Client: The target is a bacterial protein annotated as "RNA signal recognition particle 4.5S RNA", with this sequence: MTYIDGYLAPVPAHKREAYIALGKKTGAVLMEYGALRIVESWIDDESGDDSQFHAEDARGDLENRTDGMVTTFAQAMRTQGDEGVVFSWVEWPDKETRDRGLAAAMADPRMQVNDEEGAFDGKRLIASGFTPILEF

The starting design is a 66-residue minibinder: MSEREKLLDSLARNAVKAMKYFGDNDLSPEENDEKFEEMLERNAEVYDFSDEDKKEFKRLYLEKRQ

Folding the sequences together gives this model.
Amino acid sequence: MTYIDGYLAPVPAHKREAYIALGKKTGAVLMEYGALRIVESWIDDESGDDSQFHAEDARGDLENRTDGMVTTFAQAMRTQGDEGVVFSWVEWPDKETRDRGLAAAMADPRMQVNDEEGAFDGKRLIASGFTPILEF
Amino acid sequence: MSEREKLLDSLARNAVKAMKYFGDNDLSPEENDEKFEEMLERNAEVYDFSDEDKKEFKRLYLEKRQ
Repeated sequence: MTYIDGYLAPVPAHKREAYIALGKKTGAVLMEYGALRIVESWIDDESGDDSQFHAEDARGDLENRTDGMVTTFAQAMRTQGDEGVVFSWVEWPDKETRDRGLAAAMADPRMQVNDEEGAFDGKRLIASGFTPILEF
Repeated sequence: MSEREKLLDSLARNAVKAMKYFGDNDLSPEENDEKFEEMLERNAEVYDFSDEDKKEFKRLYLEKRQ
């Protein structure tokens, strides 16, 4: 089974093309060092409300929710202004390859981003590694 | 296939994608070969390729590039 690194970041909509350009540059480096597949995806504000993703009992609780309850990625990322959310992942053949390949990629000078290439506040990126527990 | 053979196969497949996706059509065949050799040496350092591993990586790359 593959190993997965998952990412969420808030990105201003007016910087979406800069984000894509940055992703092409950094994605090439990750691919070179062994990543199998990289997906970058932009939040769909019209994908429906969060009730579609909850069982009947949870839907009742959501109907009575108070301010501050977090049920969407946009709420979790605390997006403001024209910000969207990028949901991304990198698939690796296994964890050993990911540990070595990701470390090498992050040390590669081609991963460095100058101020003019920046597309979002890097401190607001969140990430984790994941081991798949079920695949169809 | 051994774990080593699986790693070399995966890295060679990725090298084909990297050279196709981010290759520079303005480069001569010689310049593109130099970029591949740089990629080979970077992976050789990360994954401790022997001389035999380097030869197999290049063989797999050329086979998959077709």

Where do they meet?

Consultant: All structures and outcomes here are computed, with nothing measured in an assay. The site centres on the target helix carrying Ala28, Met31, Glu32 and Tyr33, and the loop after it, Gly34 and Ala35. Target Thr97, Arg100, Gly101, Ala104 and Arg110 lie alongside.

The binder's first helix presents Asn14, Lys17 and Phe22, its second Met39, Arg42, Asn43, Val46 and Tyr47, and the following loop Asp48. Each mutant is compared with the parent, meaning the best design so far.

Client: What happens with Arg13 to Asp and Asn43 to Lys together in the binder?

Consultant: Arg13, on the first helix, has no lasting target contact, while Asn43 hydrogen bonds to the backbone of target Glu32. The pair is predicted to weaken binding and is dropped. The mutant cannot be placed reliably. Losing the backbone bond may matter, but neither change is isolated.

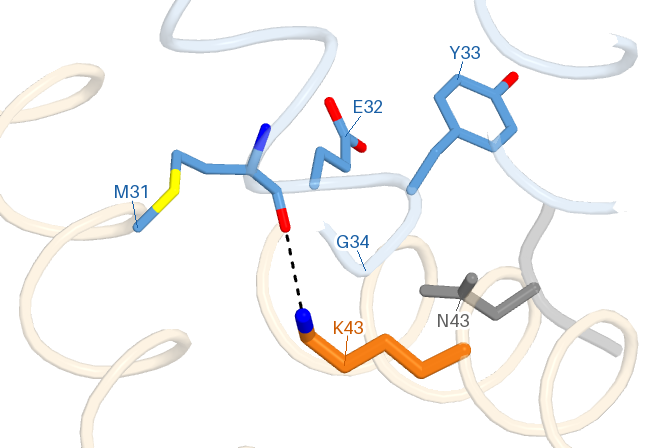
Binder Asn43 to Lys near target Glu32 and Tyr33, with the old side chain gray, the new one orange and target residues blue. Throughout, dashed lines are the polar contacts of just the one model drawn; the text follows the consensus of the predictions, so the two can differ.

Client: And Asn14 to Asp?

Consultant: Asn14 rests against target Met31 and hydrogen bonds to the backbone of Met31, Gly34 and Ala35. This change is predicted to be deleterious, so Asn stays. No dependable complex emerges, perhaps because aspartate cannot donate hydrogen bonds to backbone carbonyls as an amide can.

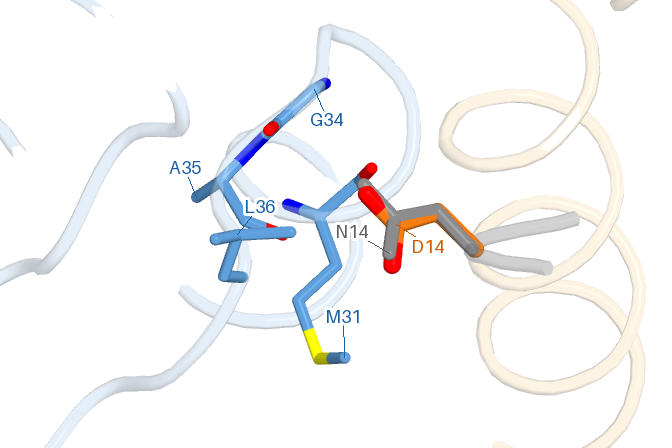
Binder Asn14 to Asp beside target Met31, Gly34 and Ala35.

Client: What about Phe22 to Met?

Consultant: Phe22 lies against target Ala28. The swap is predicted to be neutral, and the parent stands. Methionine covers Ala28 too, suggesting that either hydrophobic side chain can supply this contact.

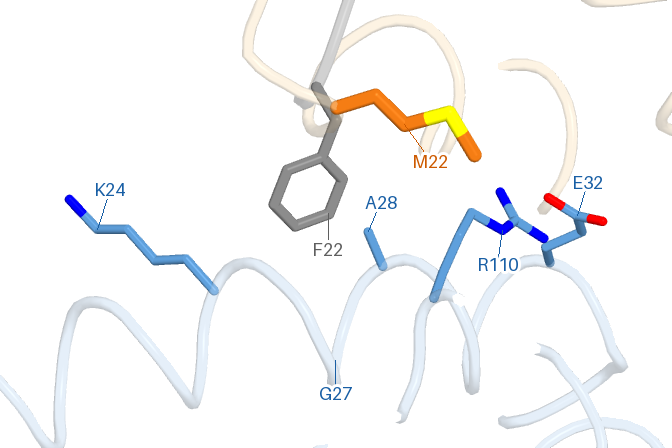
Binder Phe22 to Met with target Ala28, Glu32 and Arg110.

Client: How does Glu37 to Leu fare?

Consultant: Glu37 sits on the second helix without a stable target partner. The modelled interface improves, and this mutant becomes the parent. Leucine has no partner either, but the binder shifts. Its Leu11 meets target Gly34, its Tyr21 meets target Lys24, and its Asn14 trades a backbone bond with target Met31 for one with Leu36. Binder Val46 loses its packing against target Tyr33 and Arg100. The benefit seems indirect, possibly arising from how the helices settle together.

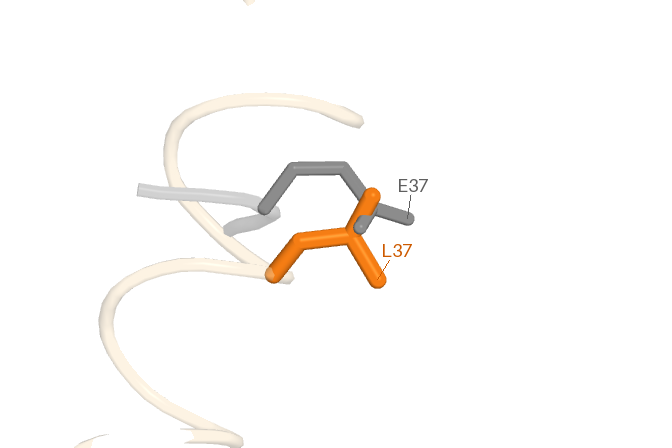
Binder Glu37 to Leu, with no target residue near enough to draw.

Client: Suppose Arg42 goes to Met.

Consultant: Arg42 forms a salt bridge with target Glu32, leans on and hydrogen bonds to Tyr33, and lies near the similarly charged Arg110. The change is predicted to weaken binding greatly and is discarded. The binder's placement becomes uncertain, so pairing with Glu32 probably outweighs any repulsion from Arg110.

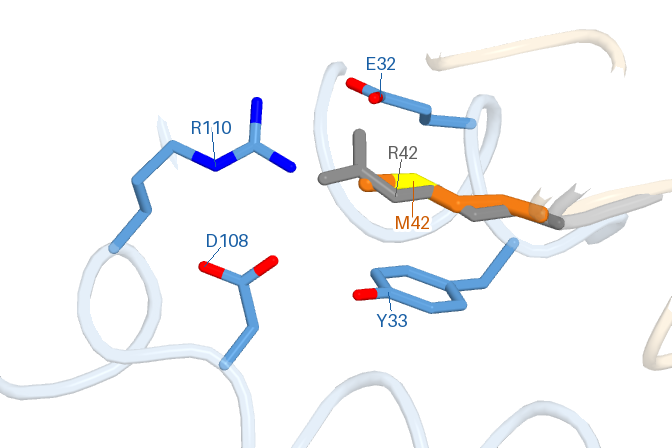
Binder Arg42 to Met among target Glu32, Tyr33 and Arg110.

Client: And Arg42 to Lys?

Consultant: This replaces the same arginine, with its links to target Glu32 and Tyr33. The mutant is level with the parent by the score, so Arg remains. Lysine keeps the salt bridge and touches both residues, still near target Arg110. Positive charge appears to count for more than arginine's particular shape.

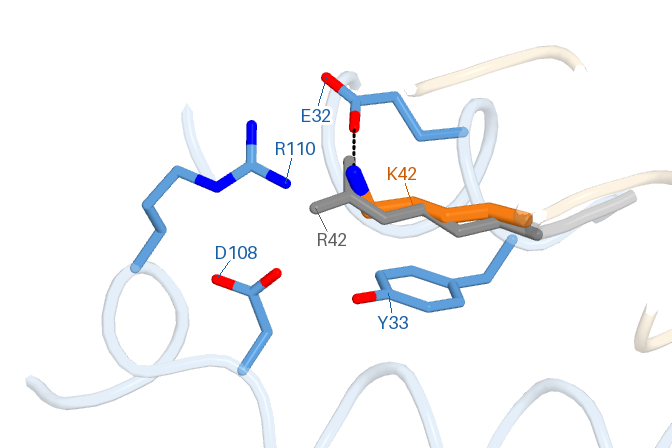
Binder Arg42 to Lys among target Glu32, Tyr33 and Arg110.

Client: What does Asp48 to Gly do?

Consultant: In the current parent, this loop residue only grazes target Arg100. The change is predicted to be deleterious and is left behind. No reliable arrangement is found. So faint a contact hardly explains that, though glycine may loosen the loop next to binder Tyr47.

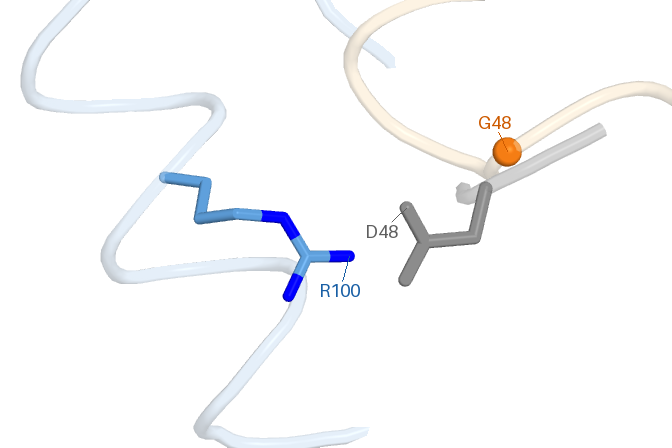
Binder Asp48 to Gly near target Arg100.

Client: What about Asn14 to Ser combined with Asp48 to Gln?

Consultant: Asn14 now touches target Met31 and bonds to the backbone of Ala35 and Leu36, while Asp48 brushes target Arg100. Together the changes are predicted to strengthen binding, and both are carried forward.

Ser14 nestles against target Gly34 and hydrogen bonds to the backbone of Gly34 and Ala35, whereas Gln48 has no persistent contact. Binder Ser10 and Ala18 gain packing with target Pro93 and Met31 respectively, and binder Lys17 bonds to the target's Leu36 backbone. Binder Leu11, Tyr21 and Phe22 let go of target Gly34, Lys25 and Arg110 respectively. The smaller serine may fit the target loop better, but the credit cannot be divided.

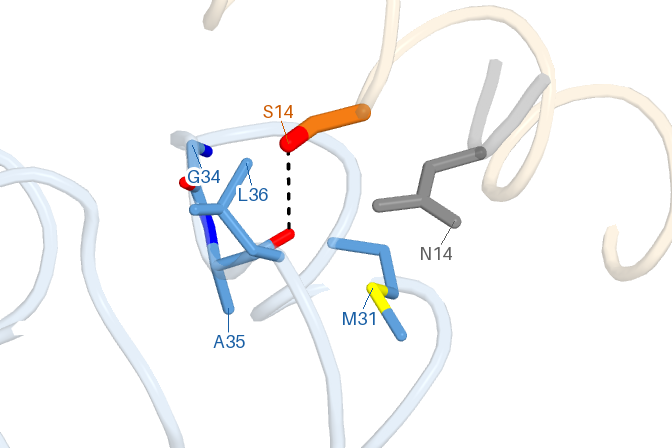
Binder Asn14 to Ser beside target Gly34, Ala35 and Leu36.

Client: How about Arg42 to Val?

Consultant: Arg42 still pairs with target Glu32 and lies along Tyr33. The mutant is far inferior by the score, so the parent holds. It has no trustworthy bound position. Valine is short and, like methionine, uncharged, which again points to the salt bridge.

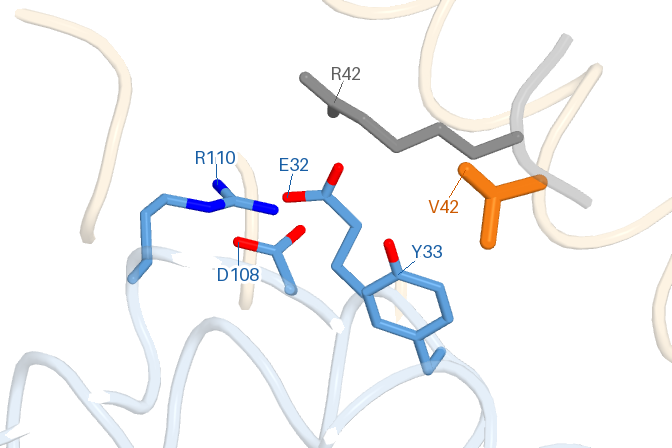
Binder Arg42 to Val among target Glu32, Tyr33 and Arg110.

Client: What follows from Tyr21 to Leu?

Consultant: Tyr21, on the first helix, makes only glancing contact with target Ala28. The change is predicted to be beneficial and joins the parent. Leucine settles against Ala28, and its compact hydrophobic shape may suit that small methyl group better than a phenol ring does.

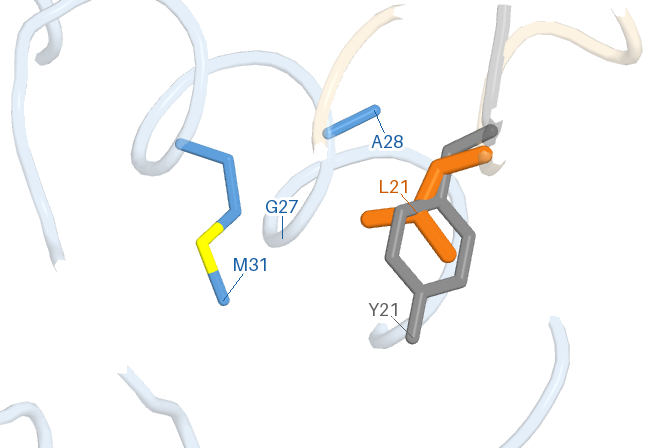
Binder Tyr21 to Leu with target Gly27, Ala28 and Met31.

Client: And Phe22 to Tyr?

Consultant: Phe22 rests on target Ala28. The modelled interface improves, and Tyr22 is kept. The ring stays on Ala28 while the added hydroxyl hydrogen bonds to target Glu32 and Arg110. A hydroxyl can both donate and accept, which probably suits these oppositely charged partners.

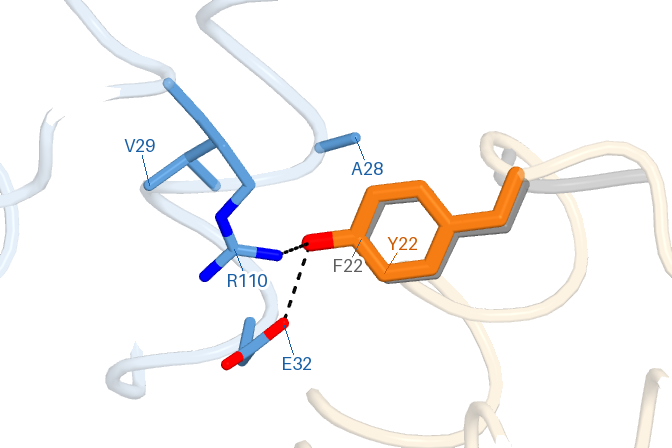
Binder Phe22 to Tyr with target Ala28, Glu32 and Arg110.

Client: What happens with Ala15 to Thr?

Consultant: Ala15, on the first helix, just reaches target Met31. This change is predicted to weaken binding sharply and is not retained. Threonine only skims target Met31 and Glu32. Binder Arg13 picks up target Leu36, but binder Ser14 exchanges its backbone bonds with target Gly34 and Ala35 for one with Met31. The branched side chain may push its neighbour out of register.

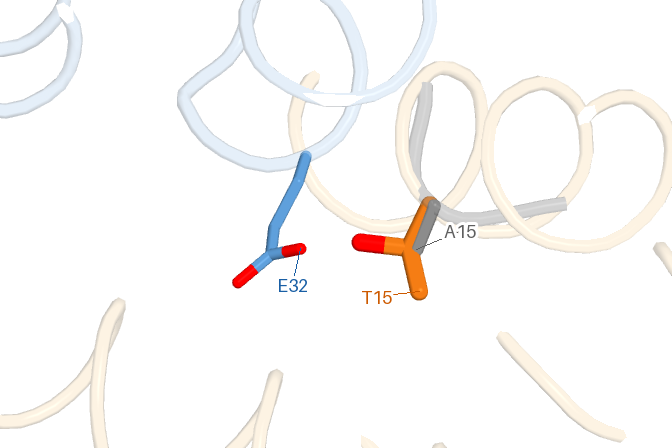
Binder Ala15 to Thr near target Glu32.

Client: What about Asp26 to Ser?

Consultant: Asp26 lies in a binder loop with no regular target contact. The change is predicted to be neutral, and Asp stays. Serine also leaves the target alone, which likely explains the indifference.

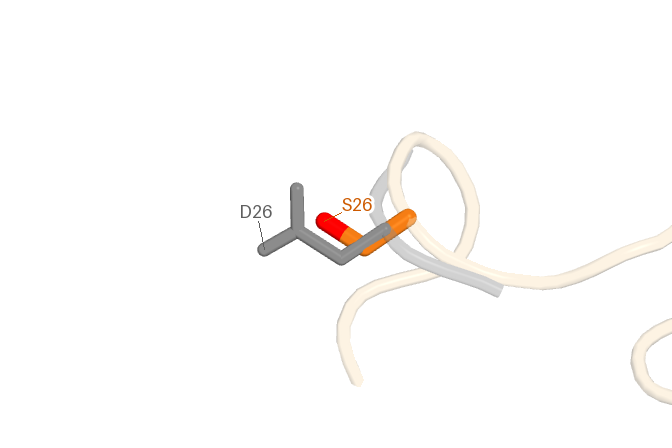
Binder Asp26 to Ser, with no target residue within drawing range.

Client: How does Tyr22 to His compare?

Consultant: Tyr22 covers target Ala28 and bonds to Glu32 and Arg110. The mutant is inferior by the score and is set aside. Histidine touches Ala28 and Glu32 and keeps the Glu32 hydrogen bond, but the Arg110 link disappears, perhaps because the shorter side chain cannot reach.

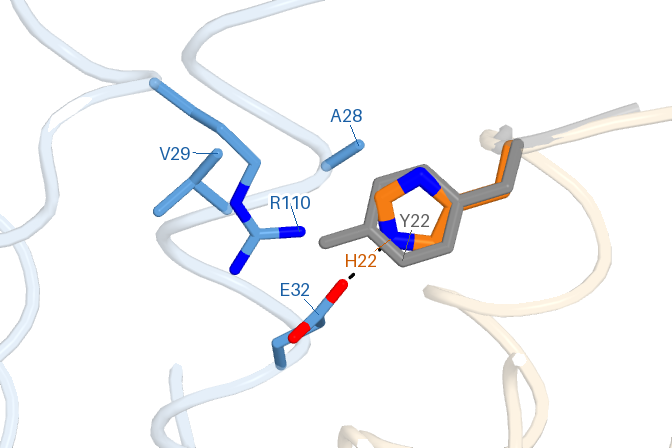
Binder Tyr22 to His with target Ala28, Glu32 and Arg110.

Client: And Ser14 to Leu?

Consultant: Ser14 sits against target Gly34, bonding to its backbone and that of Ala35. Leucine is predicted to be strongly deleterious, so Ser remains. The complex is no longer well defined. Leucine's side chain cannot hydrogen bond and is probably too bulky here.

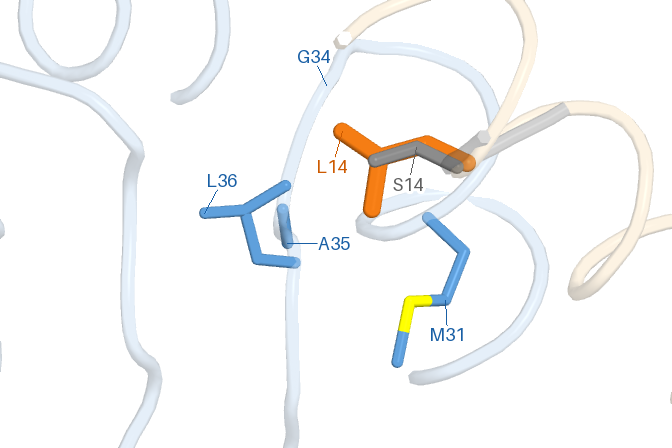
Binder Ser14 to Leu, overlaid on the parent's pose, beside target Met31, Gly34 and Ala35.

Client: What about Ser14 to Phe?

Consultant: The serine's bonds to the target backbone at Gly34 and Ala35 are again at stake. The change is predicted to weaken binding severely and is dropped. No convincing placement appears, plausibly because a rigid ring crowds the loop and offers it no hydrogen bond.

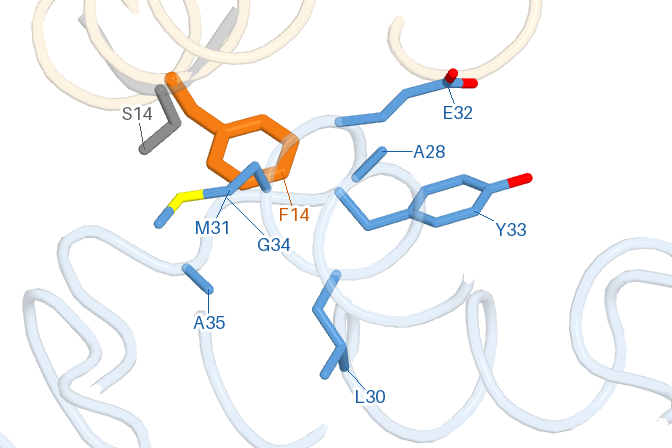
Binder Ser14 to Phe, overlaid on the parent's pose, beside target Met31, Glu32, Gly34 and Ala35.

Client: What does Val46 to Ile do?

Consultant: Val46 fits among target Tyr33, Arg100 and Ala104. The modelled interface deteriorates greatly, and Val is retained. Yet isoleucine keeps those partners and adds a backbone hydrogen bond to Arg100. Binder Tyr22 gains packing with target Glu32, and binder Lys35 forms a salt bridge with that glutamate while nearing the positive target Arg110. These contacts do not readily explain so large a loss.

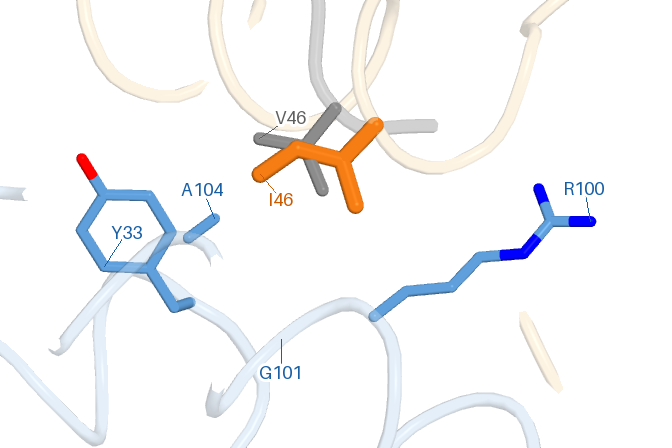
Binder Val46 to Ile among target Tyr33, Arg100 and Ala104.

Client: And Tyr22 to Met?

Consultant: Tyr22 combines contact with target Ala28 and hydrogen bonds to Glu32 and Arg110. This mutant is far inferior by the score, leaving the parent in place. Only the Ala28 contact survives. Since methionine earlier matched phenylalanine, the loss probably reflects the missing hydroxyl.

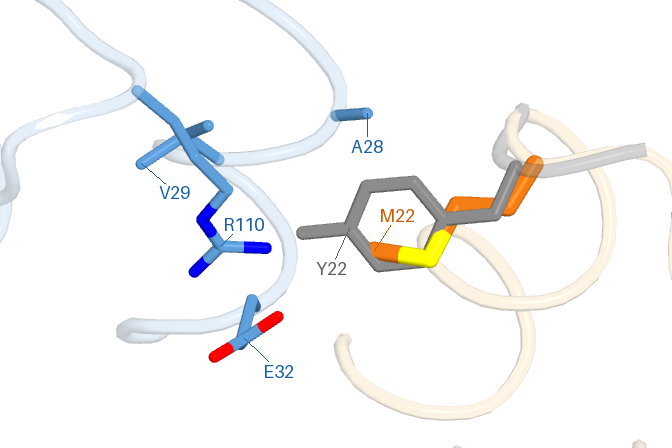
Binder Tyr22 to Met with target Ala28, Glu32 and Arg110.

Client: How about Ser14 to Tyr?

Consultant: Ser14 holds the target backbone at Gly34 and Ala35. The change is predicted to be highly deleterious and is rejected. The binder finds no clear seat. Tyrosine has a hydroxyl, but presumably carries it too far out, on too large a ring.

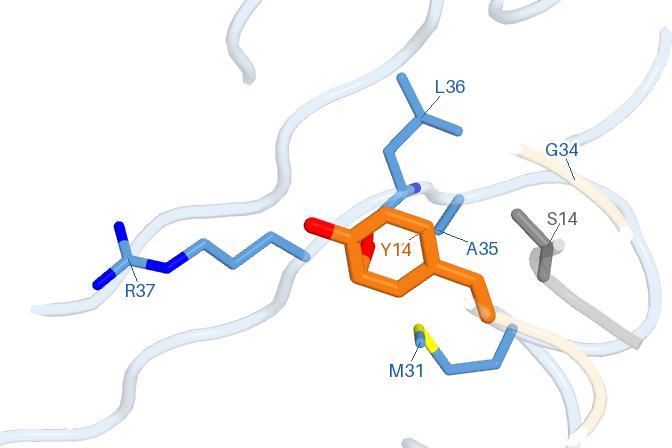
Binder Ser14 to Tyr, overlaid on the parent's pose, beside target Gly34, Ala35 and Leu36.

Client: Which design is best overall?

Consultant: The one carrying Asn14 to Ser, Tyr21 to Leu, Phe22 to Tyr, Glu37 to Leu and Asp48 to Gln. It is far superior to the start by the score, with a confidently predicted interface: MSEREKLLDSLARSAVKAMKLYGDNDLSPEENDEKFLEMLERNAEVYQFSDEDKKEFKRLYLEKRQ

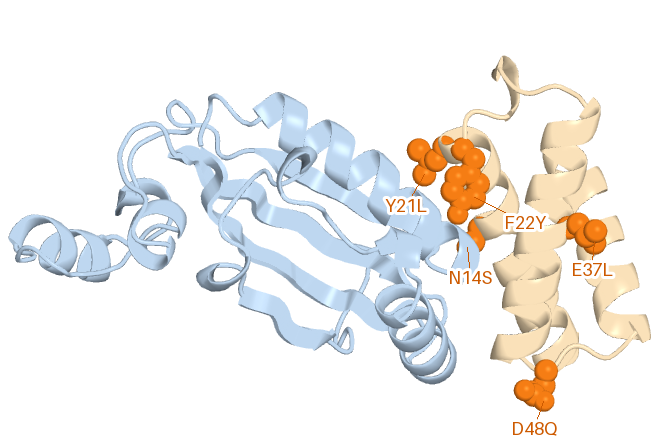
The whole final complex, with the target pale blue, the binder pale orange and side chains that differ from the start as orange spheres.

Client: So what does this target want from a binder?

Consultant: On the binder's first helix, the predictions favor a small hydrogen bond donor at 14 facing the backbone of target Gly34 and Ala35, with alanine beside it at 15. They favor Leu21 against target Ala28, and Tyr22 linking target Glu32 and Arg110.

On the second helix, they favor Arg or Lys at 42 for target Glu32, and valine at 46 among target Tyr33, Arg100 and Ala104. Binder Asn43 bonds to the target backbone at Glu32, and binder Tyr47 does so at Tyr33, Thr97 and Gly101, though neither is changed alone. Binder Leu37 seems to help indirectly.

The predictions argue against aspartate or bulky residues at 14, threonine at 15, replacing the tyrosine at 22, losing the charge at 42, isoleucine at 46 and glycine at 48.